The target, bacterial D,D-heptose 1,7-bisphosphate phosphatase, has the sequence: MAKPAVFLDRDGVINVDHGYVHDEHDFEFIDGVFEATKKLKEMGYMLVLVTNQSGIARDKFSEDRFLSLTQWMDWNFVDHGVEFDGFYYCPHHAEHGQGKYKEDCNCRKPKPGMFISARDFLKIDMANSVMVGDKAEDMMAAEAAEVGTRILVRTGKPVTEKGEAIASVVLDSIKEVPAYLAK

The starting design, a 64-residue minibinder, has the sequence: RKRPVWRVGDFFVLLPDGSSVEVTDEDPELKNKYAEYVLSIREKDLTKEELIEELKKVKEEYNQ

In silico complex, binder last:
Amino acid sequence: MAKPAVFLDRDGVINVDHGYVHDEHDFEFIDGVFEATKKLKEMGYMLVLVTNQSGIARDKFSEDRFLSLTQWMDWNFVDHGVEFDGFYYCPHHAEHGQGKYKEDCNCRKPKPGMFISARDFLKIDMANSVMVGDKAEDMMAAEAAEVGTRILVRTGKPVTEKGEAIASVVLDSIKEVPAYLAK
Amino acid sequence: RKRPVWRVGDFFVLLPDGSSVEVTDEDPELKNKYAEYVLSIREKDLTKEELIEELKKVKEEYNQ
Repeated sequence: MAKPAVFLDRDGVINVDHGYVHDEHDFEFIDGVFEATKKLKEMGYMLVLVTNQSGIARDKFSEDRFLSLTQWMDWNFVDHGVEFDGFYYCPHHAEHGQGKYKEDCNCRKPKPGMFISARDFLKIDMANSVMVGDKAEDMMAAEAAEVGTRILVRTGKPVTEKGEAIASVVLDSIKEVPAYLAK
Repeated sequence: RKRPVWRVGDFFVLLPDGSSVEVTDEDPELKNKYAEYVLSIREKDLTKEELIEELKKVKEEYNQ
């Protein structure tokens, strides 16, 4: 039986977007994120991370550094009683990438590749699923993957007209998402 | 704790010692079997070498 998910961007949704965040010292959790994600799990949603990490492609930090940070982030969620169901990232950039990371891939948002991979592996009911992001490309990728509810938050990059036009709703932060979905 | 972290069709298994194992294969169904196996043993304390050996066994059973 397919289950719904909440897809989450990392930077600007889970953590403050300090730019190329790759170190635990610079990883500042958004206020209320643990309570909100715990409530989403209690409501029956899977939680799936979908994040563009072009800092890897641009050689701002290594893929191994990102993987270590992701494990540390996961441990913090587990410590708060929250288990993610999936972690998906894109390390590529078609124009500014270096070496094997210079690629016009299908996974970098606004393309839907990470969502499609998660859908297929986790058997996700996309029409009843949710994307929470801070950028227009988050809304675009979710729309292309047929995610039914697209939530744009104000805790990352400034909200754009393009993003707002695609979004189902604009909320101040992830902490408002459970109450919005419970309506 | 071991979790798959997906990079477009492949994934890494993150190990408690901070190292990782890249899991690749041309067969997407086999990669799903690898991921299912890793989740099934997420509480077990395997070395990198032991995990690699277990994944080989998964492939052998898959090809039978």

The site centres on a target strand carrying F87, Y88 and Y89. The binder's first strand pairs with it through the backbone of W6, while binder R1, R3 and R7 form salt bridges with the surrounding acidic residues. The binder's second strand lies against the target helix bearing E63, L67 and Q71, and its first helix covers target F121.

All structures here are computed, and the effect of each change is deduced from a predicted interface without any measurement. Each trial starts from the best design so far, called the parent sequence.

With Y34M, in its first helix, the binder is predicted to hold the target about as tightly as before. Neither tyrosine nor methionine makes a lasting contact with the target, which probably explains the indifference. The parent sequence keeps Y34.

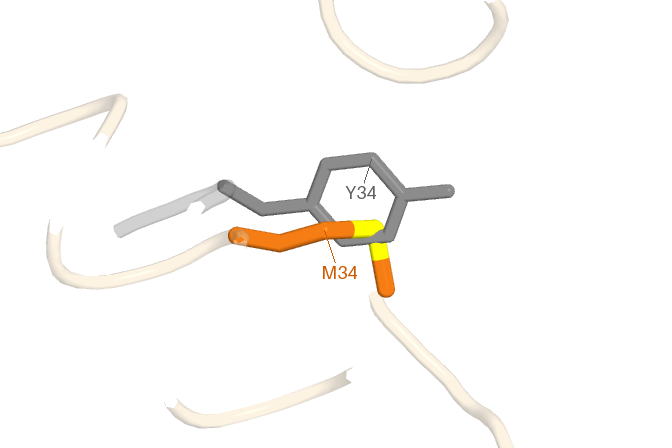
Y34M, with no target residue near enough to draw; close-ups show the old side chain in gray, the new one in orange and any target residues in blue. These views use one predicted model apiece and draw its polar contacts as dashes; the description keeps to bonds found in a majority of the models.

For R1D with F12Y, predicted affinity declines from that of the parent sequence. Binder R1, at the chain's start, rests on target V78 and pairs with E83, while F12, in the second strand, lies against target E63 and L67. The variant cannot be placed reliably. An aspartate could repel E83, and a tyrosine hydroxyl could be awkward to bury, but the two effects cannot be separated.

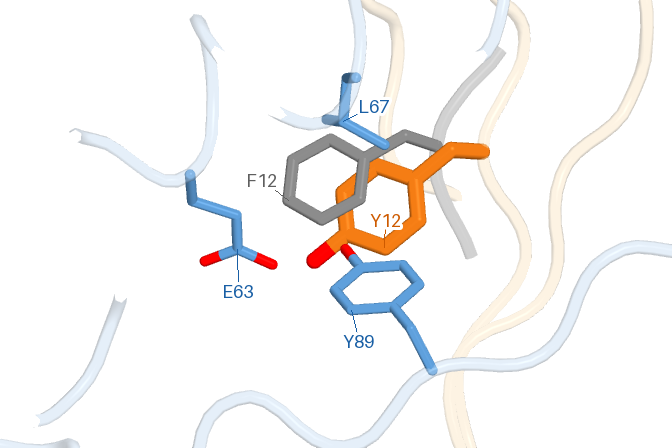
F12Y beside target E63, L67 and Y89.

A35G likely weakens binding, according to the prediction. The methyl group of binder A35 sits against target F121, and without it no dependable binding arrangement emerges. Glycine may cost both this small hydrophobic contact and some stability in the first helix.

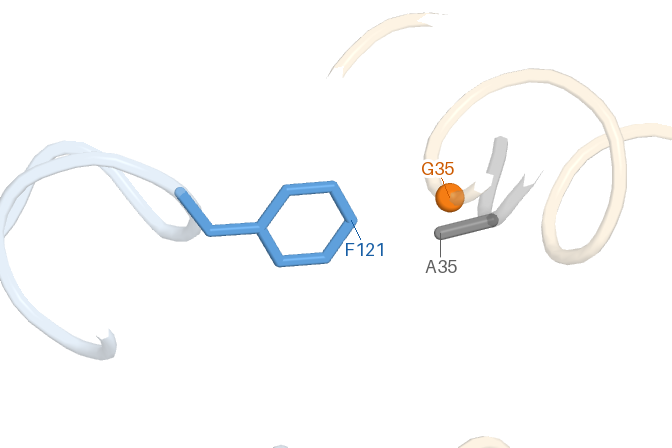
A35G beside target F121.

With F12M, the modelled binder appears to bind just as tightly. Methionine keeps the contact with target L67 and gives up the one with E63, while binder S20 gains a hydrogen bond to target D64. A flexible nonpolar side chain seems an adequate substitute for the ring, but it brings no advantage and F12 stays.

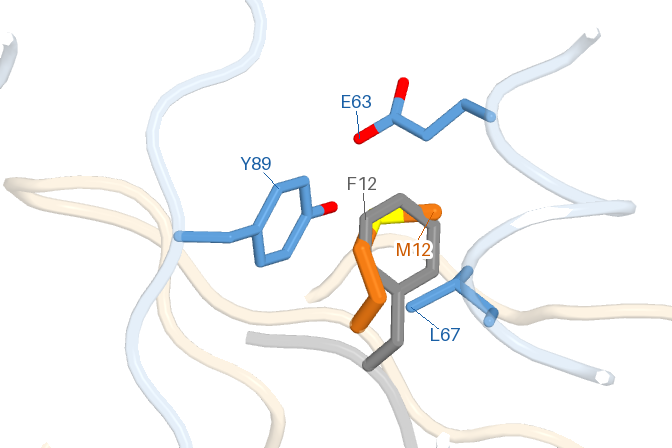
F12M beside target E63, L67 and Y89.

Computed affinity falls when L14K and L15Y are made together in the second strand. In the parent sequence, L14 nestles against target L67 and Q71, and the backbone of L15 hydrogen-bonds to Q71. The variant's position on the target is uncertain. Putting a charge against nonpolar L67 is a plausible cause, although the bulkier tyrosine may contribute.

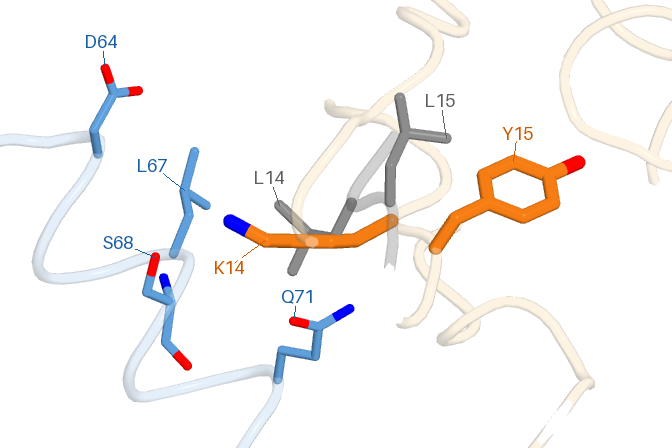
L14K and L15Y beside target D64, L67, S68 and Q71.

For V8D, the prediction is much better binding. In the loop after the binder's first strand, valine touches target C107; aspartate keeps that contact and also reaches H92. A carboxylate may suit the polar histidine well enough to outweigh the nearby like charge of target E103. Binder R3 and R7 lose their packing against target D74 and E63, respectively, but keep their salt bridges. V8D enters the parent sequence.

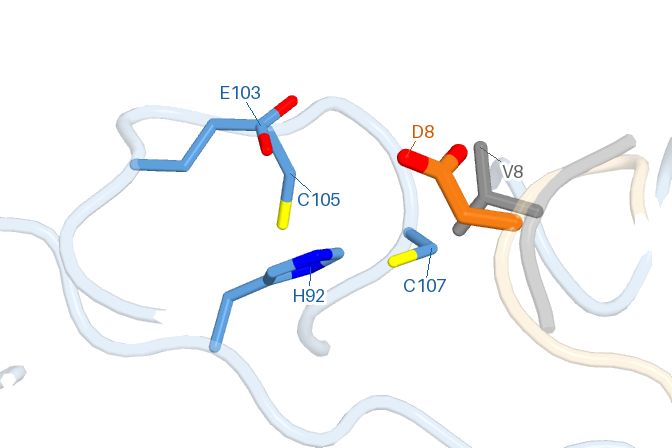
V8D beside target H92, E103, C105 and C107.

With R7P and F12H, the binder is expected to bind far less tightly. Binder R7 forms a salt bridge with target E63 and lies along Y89 and P91, next to the patch covered by binder F12. No clear placement is found for the variant. Proline removes the charge and may distort the pairing strand, while histidine makes the neighbouring contact more polar; either could do harm.

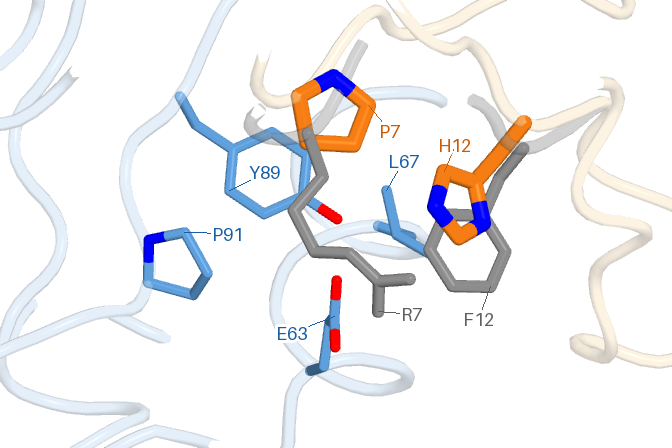
R7P and F12H beside target E63, L67, Y89 and P91.

Predicted affinity drops steeply with R7F alone. The variant has no reliable bound geometry, so its contacts are unknown. Phenylalanine could in principle pack against target Y89 and P91, but it cannot form a salt bridge with E63, which suggests that bulk alone does not replace this arginine.

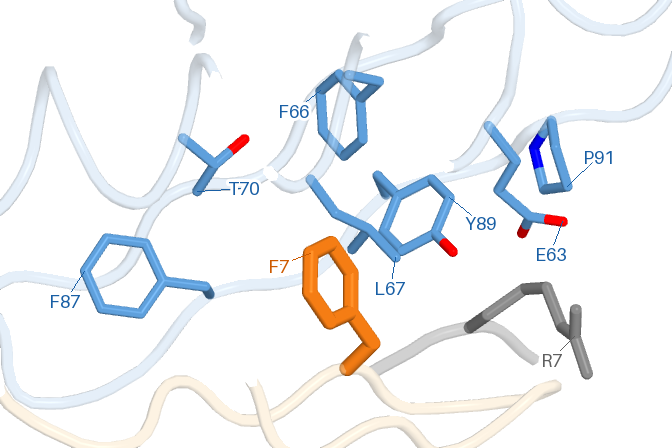
R7F, laid onto the pose of the parent sequence, among target residues including E63, Y89 and P91.

P4D, in the first strand, likely leaves binding unchanged in the model. Binder P4 only grazes target F87, and aspartate does no more than brush F87 and F121. Such marginal contacts appear to offer little to gain or lose, and the change is not kept.

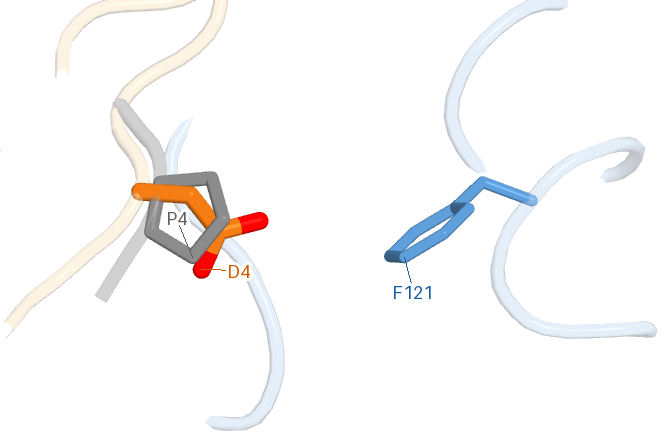
P4D beside target F121.

With L39A, the binder is predicted to bind less tightly. Leucine reaches from the first helix to target F121, whereas alanine makes no steady contact, and binder N32 also loses touch with that ring. The longer hydrophobic side chain probably helps seat the helix there.

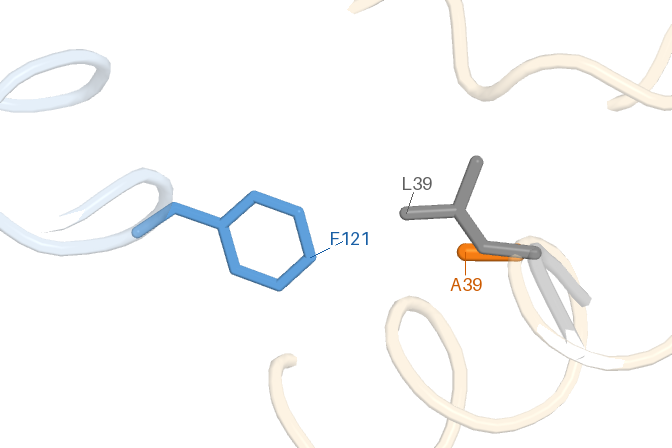
L39A beside target F121.

F12H on its own lowers computed affinity. Histidine still touches target L67 and exchanges the packing against E63 for hydrogen bonds to target E63 and Y89. These bonds may not repay the cost of taking a polar ring out of water. Since methionine is tolerated in an earlier parent sequence, nonpolar character seems to matter more here than a ring does.

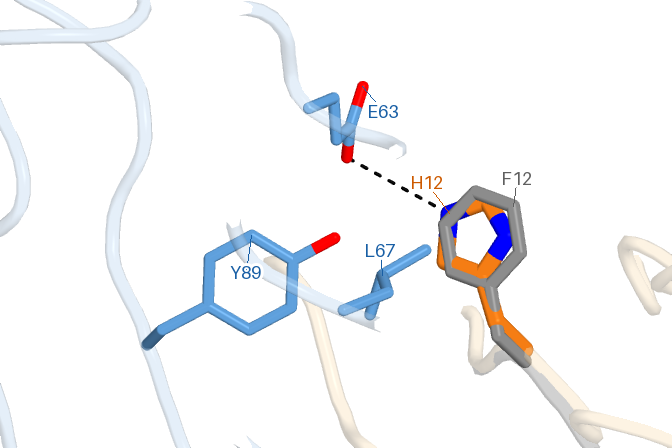
F12H beside target E63, L67 and Y89.

For P4K, the forecast is much worse binding. Where proline skims target F87, lysine settles against F121. Binder N32 and E36 lose their contacts with F121, and binder R3 loses a hydrogen bond to the backbone of target F84. The long side chain may displace the helix from F121 in a way that the shorter aspartate does not, so that a new contact comes at the expense of established ones.

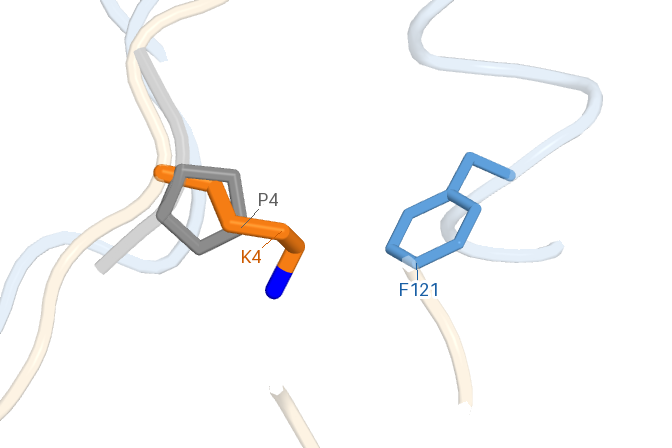
P4K beside target F121.

With P4I and D25N, the modelled binder appears to bind far more tightly. Isoleucine, like proline, only skims target F87, and binder loop position 25 has no stable target contact before or after. Binder R3 and R7 regain their packing against target D74 and E63, while R3 gives up its contact with F87 and its bond to the F84 backbone. These shifts do not readily explain so large a gain. Isoleucine favors strands, and asparagine removes a negative charge from a binder facing an acidic site, but neither change can be credited alone. Both enter the parent sequence.

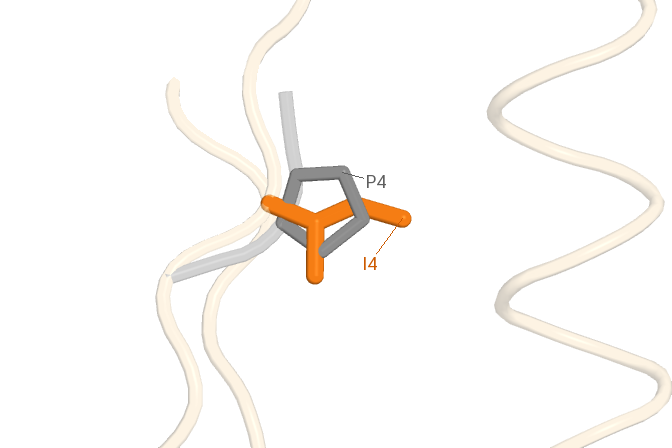
P4I, with no target residue near enough to draw.

Predicted affinity holds about level with D17S. This binder loop position makes no persistent target contact as either aspartate or serine, so its charge seems to matter little. D17 stays.

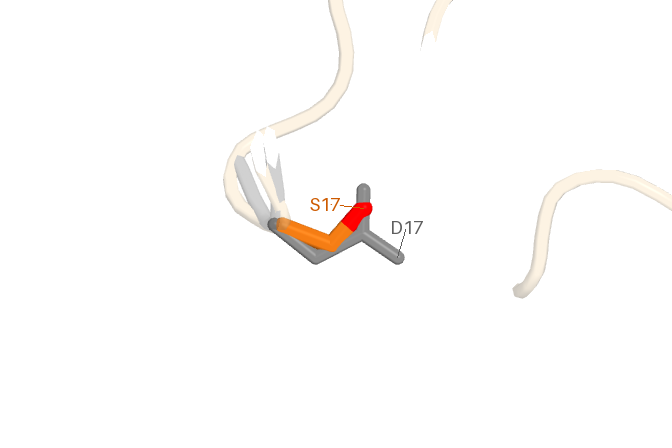
D17S, with no target residue near enough to draw.

R7G with K33E is computed to give much worse binding. Glycine loses the salt bridge to target E63 and the packing against E63, Y89 and P91, leaving only a faint touch on Y89. Binder helix position 33 has no steady target contact in either form. The missing arginine is the likelier cause, though the charge reversal may add to it.

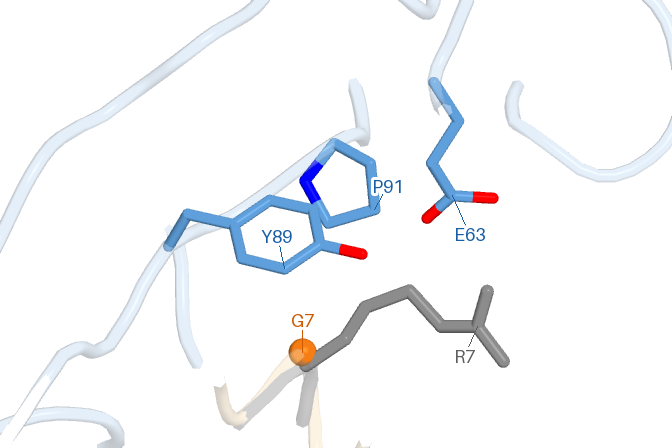
R7G, from the variant with K33E, beside target E63, Y89 and P91.

With R7G and S20I, the binder is again expected to bind far less tightly. Glycine forfeits the same contacts. In the third strand, binder I20 now meets target L67, but binder L14 loses its hold on that residue, and binder R3 returns to target F87. The new packing apparently cannot make up for the losses, and the parent sequence stands.

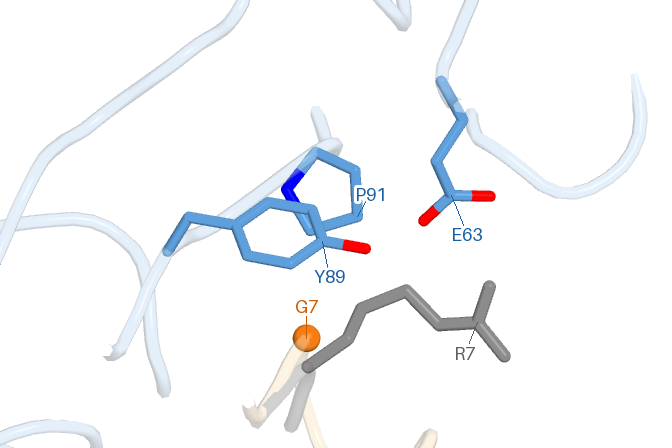
R7G, from the variant with S20I, beside target E63, Y89 and P91.

The best design overall carries P4I, V8D and D25N and is predicted to bind far better than the start, with a confidently modelled interface. Its sequence is: RKRIVWRDGDFFVLLPDGSSVEVTNEDPELKNKYAEYVLSIREKDLTKEELIEELKKVKEEYNQ

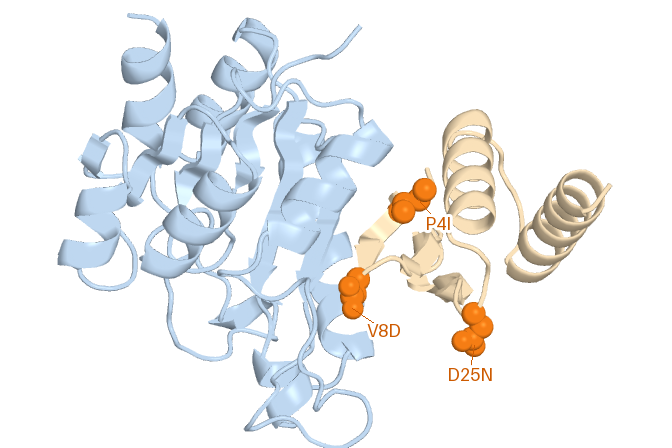
The whole final complex, with the target in pale blue, the binder in pale orange and the side chains that differ from the start as orange spheres.

Against this target, the predictions favor a binder strand that pairs with target F87 and Y89 through the backbone of W6, with the V5 and W6 side chains packed alongside and arginines facing the acidic rim. Binder R1 and R3 meet target E83, R3 also meets D74, and R7 combines a salt bridge to E63 with packing against Y89 and P91. Every variant lacking R7 fares far worse. At binder position 8, next to target H92 and C107, aspartate is strongly preferred to valine.

Nonpolar side chains appear to suit the rest of the site: phenylalanine or methionine at binder position 12 and probably leucine at 14 over target L67, with binder A35 and L39 against target F121. Isoleucine at binder position 4 and asparagine at 25 are favored as a pair. The predictions argue against replacing R7, trimming A35 or L39, putting histidine at position 12 despite its hydrogen bonds, or putting lysine at position 4, where it seems to compete with the binder's own helix for F121.